Interviewer: The target is YvoA, an HTH-type transcriptional repressor from Streptomyces: MAAESNSSPIDPSKIAYVYMQVADHIAARIASGDLRPGARLPGERDLGTEYGVAYLTARRAIRELRERGLVVTLPAKGTFVAYPPEPEAGSTPEQ

The starting binder is an antibody Fv: VH: EVQLVQSGAEVKKPGSSVKVSCKASGGTFRNSEISWVRQAPGQGLEWMGVILPILGLADYAQKFQGRVTITADESTSTAYMELSSLRSEDTAVYYCARSSTLLGYEIFDYWGQGTLVTVSS VL: NFMLTQPHSVSESPGKTVTISCTRSSGDIEIGKVQWYQQRPGSAPTTVIYRNDKRPRGVPDRFSGSIDSSSNSASLTISGLKTEDEADYYCQSEDDSTKDLVFGGGTKLTVL

Here is the predicted structure of the unmutated complex.
């Protein structure tokens, strides 16, 4: 068990780890205001070049950001920083 | 909660256009994504396209490029789908369906009641 | 674009379990994710599963979804079948390259 598959050839978990780092970095740029709501992100190939990753890794990172609600994607128009959700009615949405 | 109320049934002649409306209430329209999906009689569902009202940007399924136009009016919380050069094969129930930006456009959380468009000579 | 292939119809008795398959012809089903919709006769569809295995609020836990990457397929499983489950069921996935949304052909579930 100590010699389990951790010493195996490269696996998808290593790729998943990298795309999460790319997603987290972009999320931090959104949170800091470097990327403002409505701003268009570079395409997947350009992001791959910027972060030194394969374009499919950048594509996965953008998918991750979509699932977090931080970006929206349109096929022919690209990927854009999402606007913050509007609060529900009232000053305190939950008590 | 969110409700999507669509315009009434229409009967159209081949070669004409139809414009179906979808009015949203009970939620945020601006930050939603509105898709249009149709269903021919006895057939399955077919995605036509999507609009993001906050950006005023729409995209269309490859099959409908050039014939469909999706628009939105934020002031009335209403999305529109216009299909031109109608053929008998376009006879279908047309649904609007909403997604929130938190879920993504591919995940519909609310559906309109549907609008029957009949194309006949 | 890819196709999502579903059986045309399935049937099962009340109280039993049914599984409806959805096989994606090309592209990775894990990346595109899978939604499932229920459509009763004369009604608009409603979502019963999203992102492969998640249930919207109000959907009973007897509805479940799963993915099998080796066969590039998804499954909707309905246990404890009730007559009210009689409906058409559609799977749907995203083409990750074109971003088009593709629906399966639908499966008519009959509860006998």
């Amino acid at each position: 068990m100590a010699a389990e598959s951790n010493s195996s050839p490269i696996d998808p978990s290593k790729i998943a780890y990298v795309y999460m780092q790319v997603a987290d970095h972009i999320a931090a740029r959104i949170a800091s205001g470097d990327l403002r709501p409505g701003a268009r992100l570079p395409g997947e190939r350009d992001l791959g070049t910027e972060y030194g990753v394969a374009y499919l890794t950048a594509r996965r990172a953008i998918r991750e950001l979509r699932e977090r609600g931080l970006v929206v994607t349109l096929p022919a128009k690209g990927t854009f920083v999402a606007y913050p959700p509007e609060p529900e009615a009232g000053s305190t949405p939950e008590q | 909660e969110v409700q999507l109320v669509q315009s009434g049934a229409e009967v159209k002649k081949p070669g004409s256009s139809v414009k179906v409306s979808c009015k949203a209430s009970g939620g945020t329209f601006r930050n939603s994504e509105i898709s249009w999906v149709r269903q021919a009689p006895g057939q399955g569902l077919e995605w036509m396209g999507v609009i993001l009202p906050i950006l005023g940007l729409a995209d269309y399924a490859q099959k409908f490029q050039g014939r469909v136009t999706i628009t939105a009016d934020e002031s009335t919380s209403t999305a529109y789908m216009e299909l031109s050069s109608l053929r008998s094969e376009d006879t279908a129930v047309y649904y609007c369906a909403r997604s929130s930006t938190l879920l993504g456009y591919e995940i519909f959380d609310y559906w309109g009641q549907g609008t029957l468009v009949t194309v006949s000579s | 674009n890819f196709m999502l292939t579903q059986p045309h119809s399935v049937s099962e008795s009340p109280g039993k379990t049914v599984t409806i398959s959805c096989t994606r012809s090309s592209g990775d089903i894990e990346i595109g994710k899978v939604q499932w919709y229920q459509q009763r006769p004369g009604s608009a569809p409603t979502t019963v599963i999203y992102r492969n295995d998640k249930r919207p609020r109000g959907v009973p836990d007897r509805f479940s979804g799963s993915i099998d990457s080796s066969s590039n397929s998804a499954s909707l499983t309905i246990s404890g079948l009730k007559t009210e489950d009689e409906a058409d069921y559609y799977c749907q996935s995203e083409d990750d390259s074109t971003k088009d949304l593709v629906f399966g052909g639908g499966t008519k579930l009959t509860v006998l």

Where do they meet?

Designer: The site has a charged helical face, including R59, R63, R66 and E67, beside strands and loops that present V72, L74, P75, K77 and F80. Target residues have no prefix, while H: and L: mark the binder's heavy and light chains, each numbered sequentially. All structures and outcomes here are computed, not measured in an experiment.

Interviewer: What does L:R51K, in CDR-L2, do?

Designer: It is predicted to impair binding. The arginine lies against E67, whereas the lysine design has no reliable placement on the target. Both side chains are positive, so arginine's reach or its flat guanidinium group may matter beyond the charge.

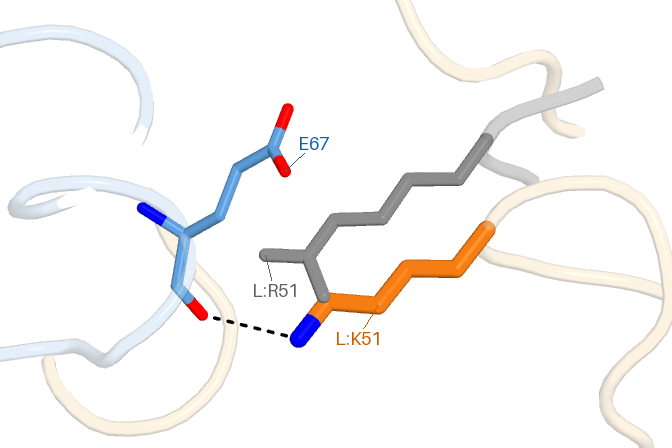
L:R51K is shown near target E67, with the old side chain gray, the new one orange and the target residue blue. These views use one predicted model apiece and draw its polar contacts as dashes; the text goes by what most predictions agree on, which may be fewer bonds.

Interviewer: How does L:T98L, in CDR-L3, fare?

Designer: Predicted affinity is lower than for the start. The threonine only grazes P75, and with the larger, nonpolar leucine the binding geometry is uncertain. So faint a contact does not explain the loss.

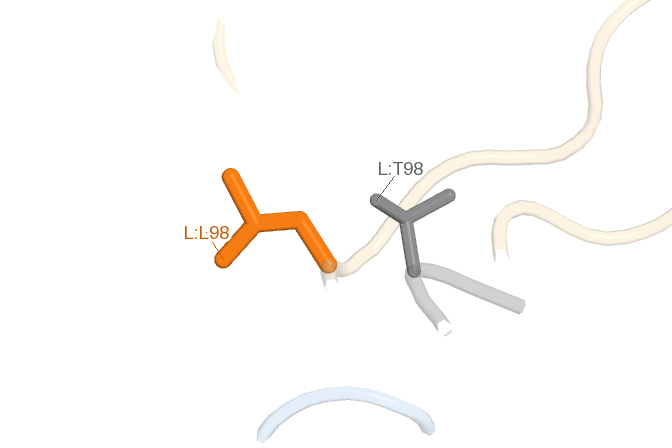
L:T98L is shown with no target residue near enough to be drawn.

Interviewer: What about L:G32P, in CDR-L1?

Designer: Predicted affinity is much higher, and this design becomes the running best. Glycine's backbone hydrogen bond to R63 gives way to a proline ring resting against that residue. L:I31 also loses its backbone bond to R63, while L:K33 gains packing against E67 and H:Y105 against P75. Glycine is unusually flexible, so a residue with a side chain may steady the loop.

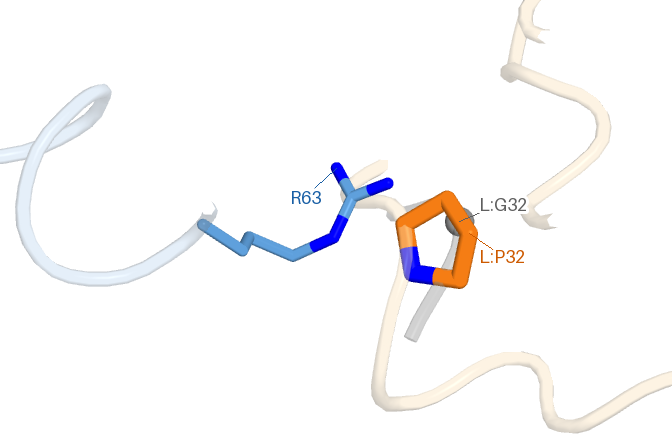
L:G32P is shown with target R63.

Interviewer: With that proline in place, what comes of L:K99Y in CDR-L3?

Designer: The replacement is predicted to be harmful. The lysine touches P75 and forms a salt bridge with E44, although it sits near the like charges of R59, R63 and R66. Tyrosine hydrogen-bonds to E44 and lies against R66, T73 and P75. That looks comfortable, but the E44 salt bridge goes, as does one between H:D59 and K77. Those losses may outweigh any relief from repulsion.

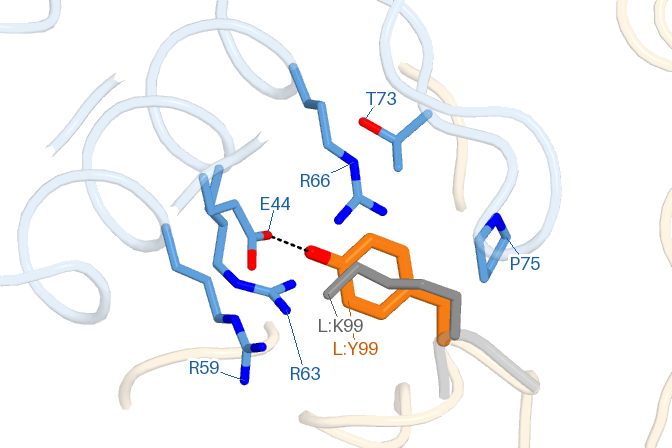
L:K99Y is shown among target E44, R59, R63, R66, T73 and P75.

Interviewer: And H:V50K, in CDR-H2?

Designer: It is predicted to impair binding severely. The valine sits at the fringe of L74 and P75. Lysine reaches the backbone of T73 with a hydrogen bond, but H:L52 shifts from L74 to V72, and H:D59 loses its packing on A76 and its bond to the K77 backbone. A long, charged side chain probably fits poorly beside this nonpolar patch and disturbs its neighbours.

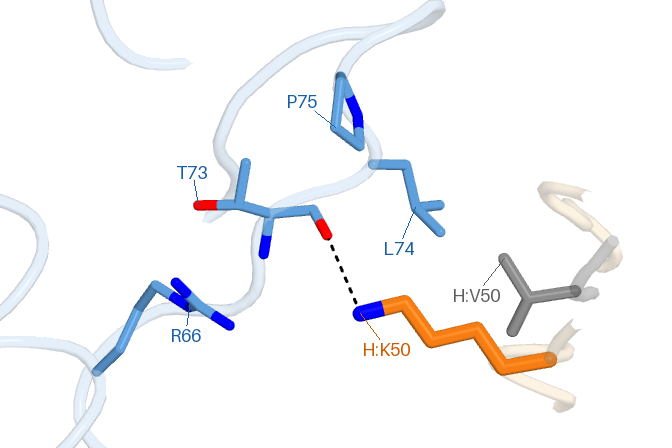
H:V50K is shown with target R66, T73, L74 and P75.

Interviewer: Back in CDR-L2, what does L:R51H give?

Designer: Predicted affinity is far lower than for the running best. Arginine rests on E67, but the histidine design yields no trustworthy arrangement from which to read new contacts. Histidine is shorter and mostly neutral. Taken with the lysine result, this suggests a preference for arginine's particular combination of length, shape and charge.

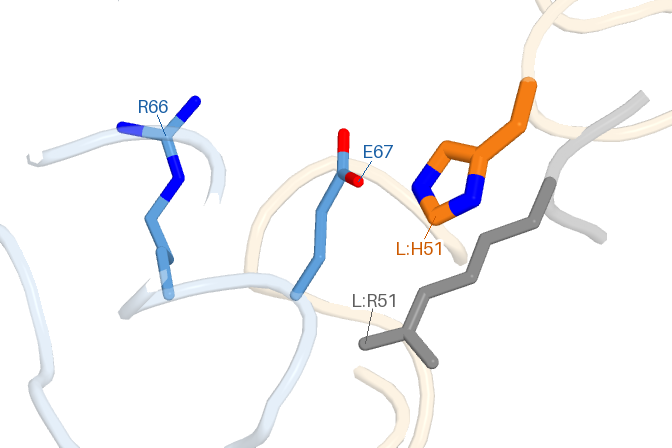
L:R51H is shown beside target R66 and E67.

Interviewer: How about L:K99T?

Designer: This is predicted to be very harmful. Lysine's contacts with E44 and P75 give way to a complex too uncertain to interpret. Threonine is presumably too short to reach E44, and like tyrosine it has no charge to pair with it. The lysine stays.

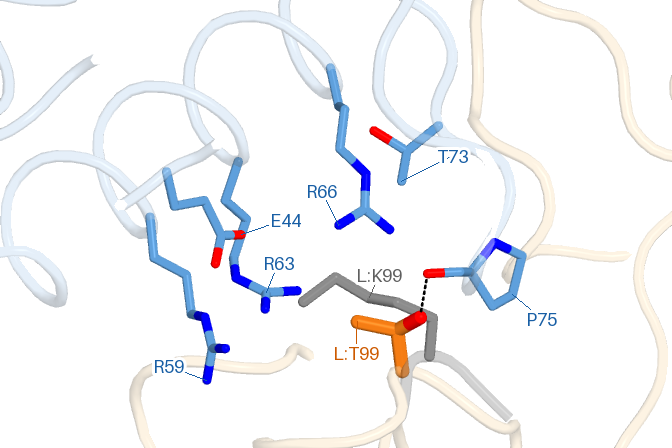
L:K99T is shown among target E44, R59, R63, R66, T73 and P75.

Interviewer: What happens with H:E106A, in CDR-H3?

Designer: Predicted affinity is lower. The glutamate forms a salt bridge with R66, while alanine makes no consistent contact with the target. H:Y105 also leaves P75, and H:D59 loses its salt bridge to K77. The acid likely helps anchor this loop to the arginine-rich face.

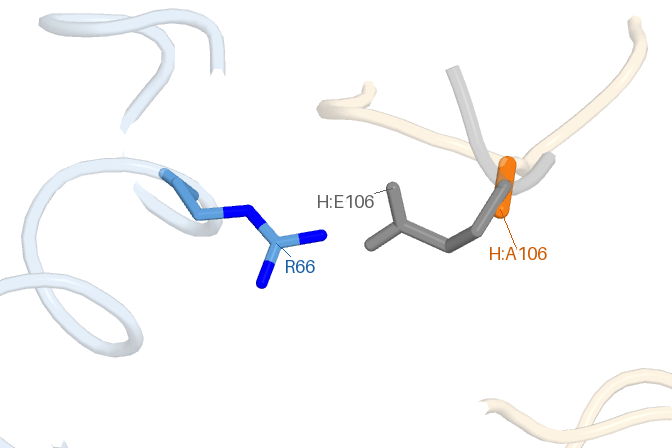
H:E106A is shown with target R66.

Interviewer: And L:S97D, in CDR-L3?

Designer: It is predicted to improve binding, so the running best is now L:G32P+L:S97D. The serine hardly reaches R59, whereas aspartate forms a salt bridge with it. Some heavy-chain contacts with S91 and P93 in the target's tail disappear. An acid suits this positive surface, though this comparison alone does not establish the bridge as the cause.

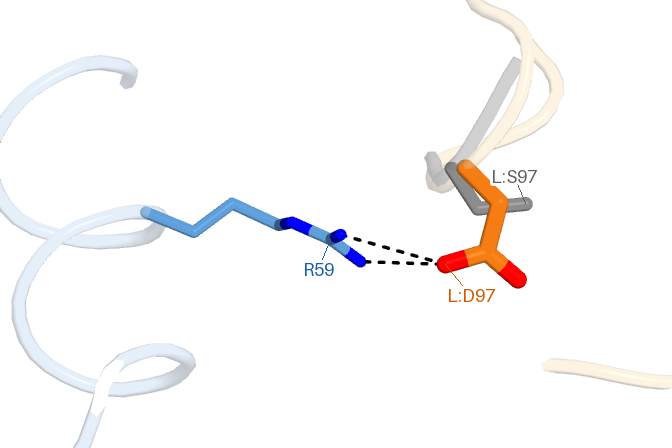
L:S97D is shown beside target R59.

Interviewer: What is the effect of H:Y105H, in CDR-H3?

Designer: The replacement is predicted to impair binding. Tyrosine lies against P75, while histidine only brushes R66 and T73. Some contacts form elsewhere, but the salt bridges from H:D59 to K77 and from L:K99 to E44 are lost. Aromatic rings often pack well on proline, and the smaller, more polar histidine may be a poor substitute here.

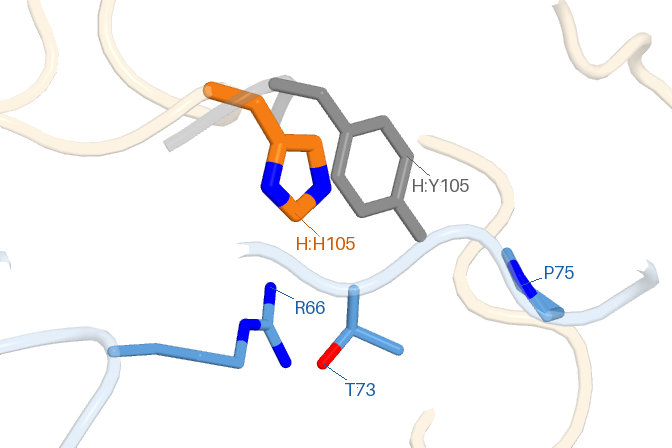
H:Y105H is shown with target R66, T73 and P75.

Interviewer: How does H:E33Y, in CDR-H1, compare?

Designer: Predicted affinity is higher, and the tyrosine joins the running best. Glutamate makes only glancing contact with V72, T73 and L74. Tyrosine settles against V72 and hydrogen-bonds to the T73 backbone, while H:L52 gains contact with V72 and H:D59 with L74. A ring probably suits this largely nonpolar strand better than a carboxylate, which is costly to shield from water.

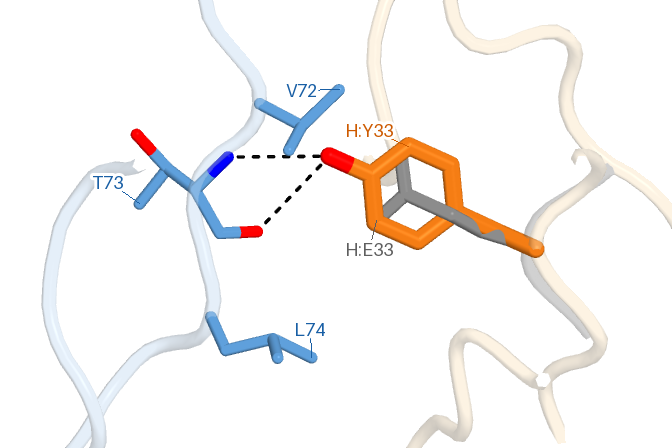
H:E33Y is shown alongside target V72, T73 and L74.

Interviewer: What about H:L55I, in CDR-H2?

Designer: Predicted affinity is about the same, and the leucine stays. Leucine contacts F80, and isoleucine contacts both F80 and L74. However, H:L57 loses those same two partners, and H:Y33 comes away from V72. The nonpolar packing seems to be redistributed with no net benefit.

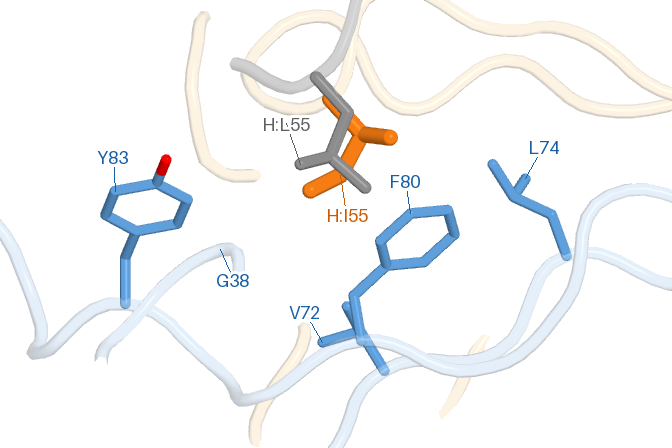
H:L55I is shown with target G38, V72, L74, F80 and Y83.

Interviewer: What does H:Y33F do?

Designer: It is predicted to be harmless but no better, so the running best keeps tyrosine. Without the hydroxyl, phenylalanine gives up the hydrogen bond to T73, yet it still covers V72 and also meets L74. The earlier gain at this position therefore seems to come from the ring, from removing the acid, or from both.

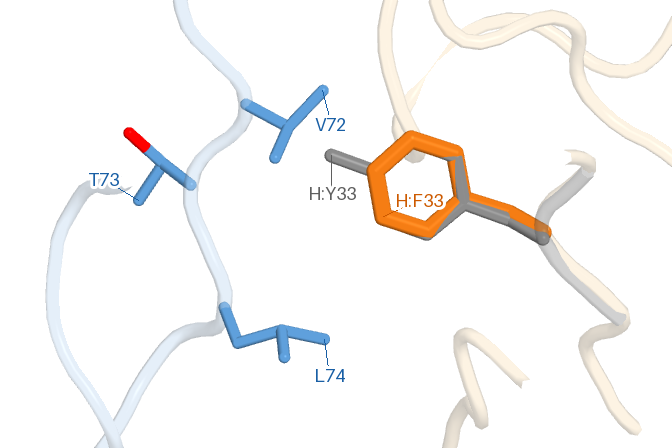
H:Y33F is shown alongside target V72, T73 and L74.

Interviewer: And H:L102G, in CDR-H3?

Designer: Predicted affinity is essentially unchanged, and the replacement is not carried forward. Leucine leans on P85, whereas glycine merely skims R66, E67 and G69. Since the whole side chain can go, its contact with that target loop probably contributes little.

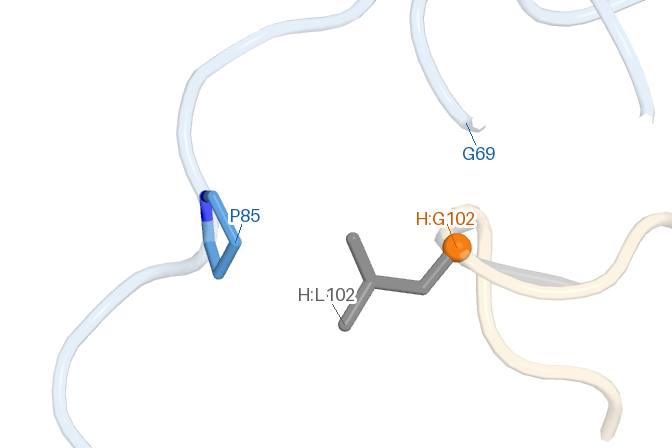
H:L102G is shown with target G69 and P85.

Interviewer: How does L:D97A fare?

Designer: It is predicted to be harmless, with no gain, and the aspartate is retained. The salt bridge to R59 dwindles to a marginal contact with alanine, so the bridge appears dispensable, at least with H:Y33 present. Aspartate's advantage over serine may have another source, which the contacts do not reveal.

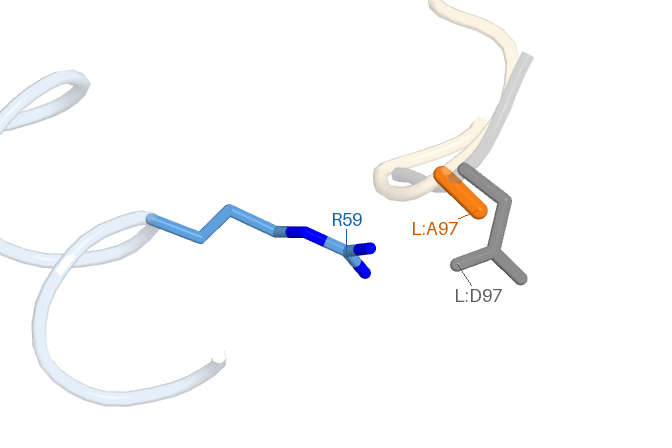
L:D97A is shown beside target R59.

Interviewer: What comes of L:P32Q?

Designer: Predicted affinity stays about level, and proline remains. Where proline presses against R63, glutamine scarcely meets it. H:E106 gains a salt bridge to R63, while L:K33 and L:R51 each give up a contact with E67. Because glutamine does about as well as proline, the large earlier gain may owe more to replacing glycine than to the ring itself.

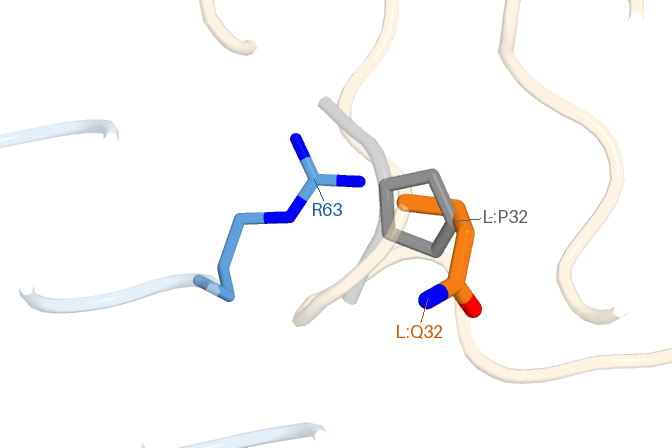
L:P32Q is shown with target R63.

Interviewer: Which design ranks best overall?

Designer: It is L:G32P+L:S97D+H:E33Y, with a confidently modelled interface and much higher predicted affinity than the start. Its sequence is: VH: EVQLVQSGAEVKKPGSSVKVSCKASGGTFRNSYISWVRQAPGQGLEWMGVILPILGLADYAQKFQGRVTITADESTSTAYMELSSLRSEDTAVYYCARSSTLLGYEIFDYWGQGTLVTVSS VL: NFMLTQPHSVSESPGKTVTISCTRSSGDIEIPKVQWYQQRPGSAPTTVIYRNDKRPRGVPDRFSGSIDSSSNSASLTISGLKTEDEADYYCQSEDDDTKDLVFGGGTKLTVL

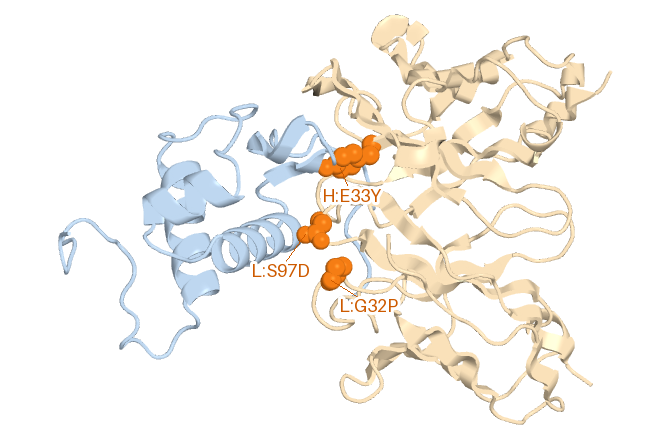
The whole final complex is shown with the target pale blue, the binder pale orange and the side chains that differ from the start as orange spheres.

Interviewer: So what does this target want from a binder?

Designer: On the helical face, the predictions favor complementary charges. They prefer an acid at H:106 facing R66, lysine at L:99 within reach of E44, and arginine at L:51 against E67. L:E94 and L:D96 also pair with the target's arginines, and L:K33 with E67, although no replacement tests them. At L:32, beside R63, proline is strongly favored over glycine, and glutamine serves about as well.

Along the strands and loops, the predictions favor nonpolar cover: tyrosine or phenylalanine at H:33 over V72, tyrosine at H:105 on P75, and leucine or isoleucine at H:55 by F80. H:L52 and H:L57 complete that patch in the model, with H:D59 holding K77 at its edge. There is more freedom at H:102 and L:97, which tolerate glycine and alanine respectively.

The predictions disfavor lysine at H:50 beside the nonpolar patch, leucine at L:98, histidine at H:105, and removing the charge at H:106 or L:99. At L:51, even the conservative change to lysine is predicted to impair binding.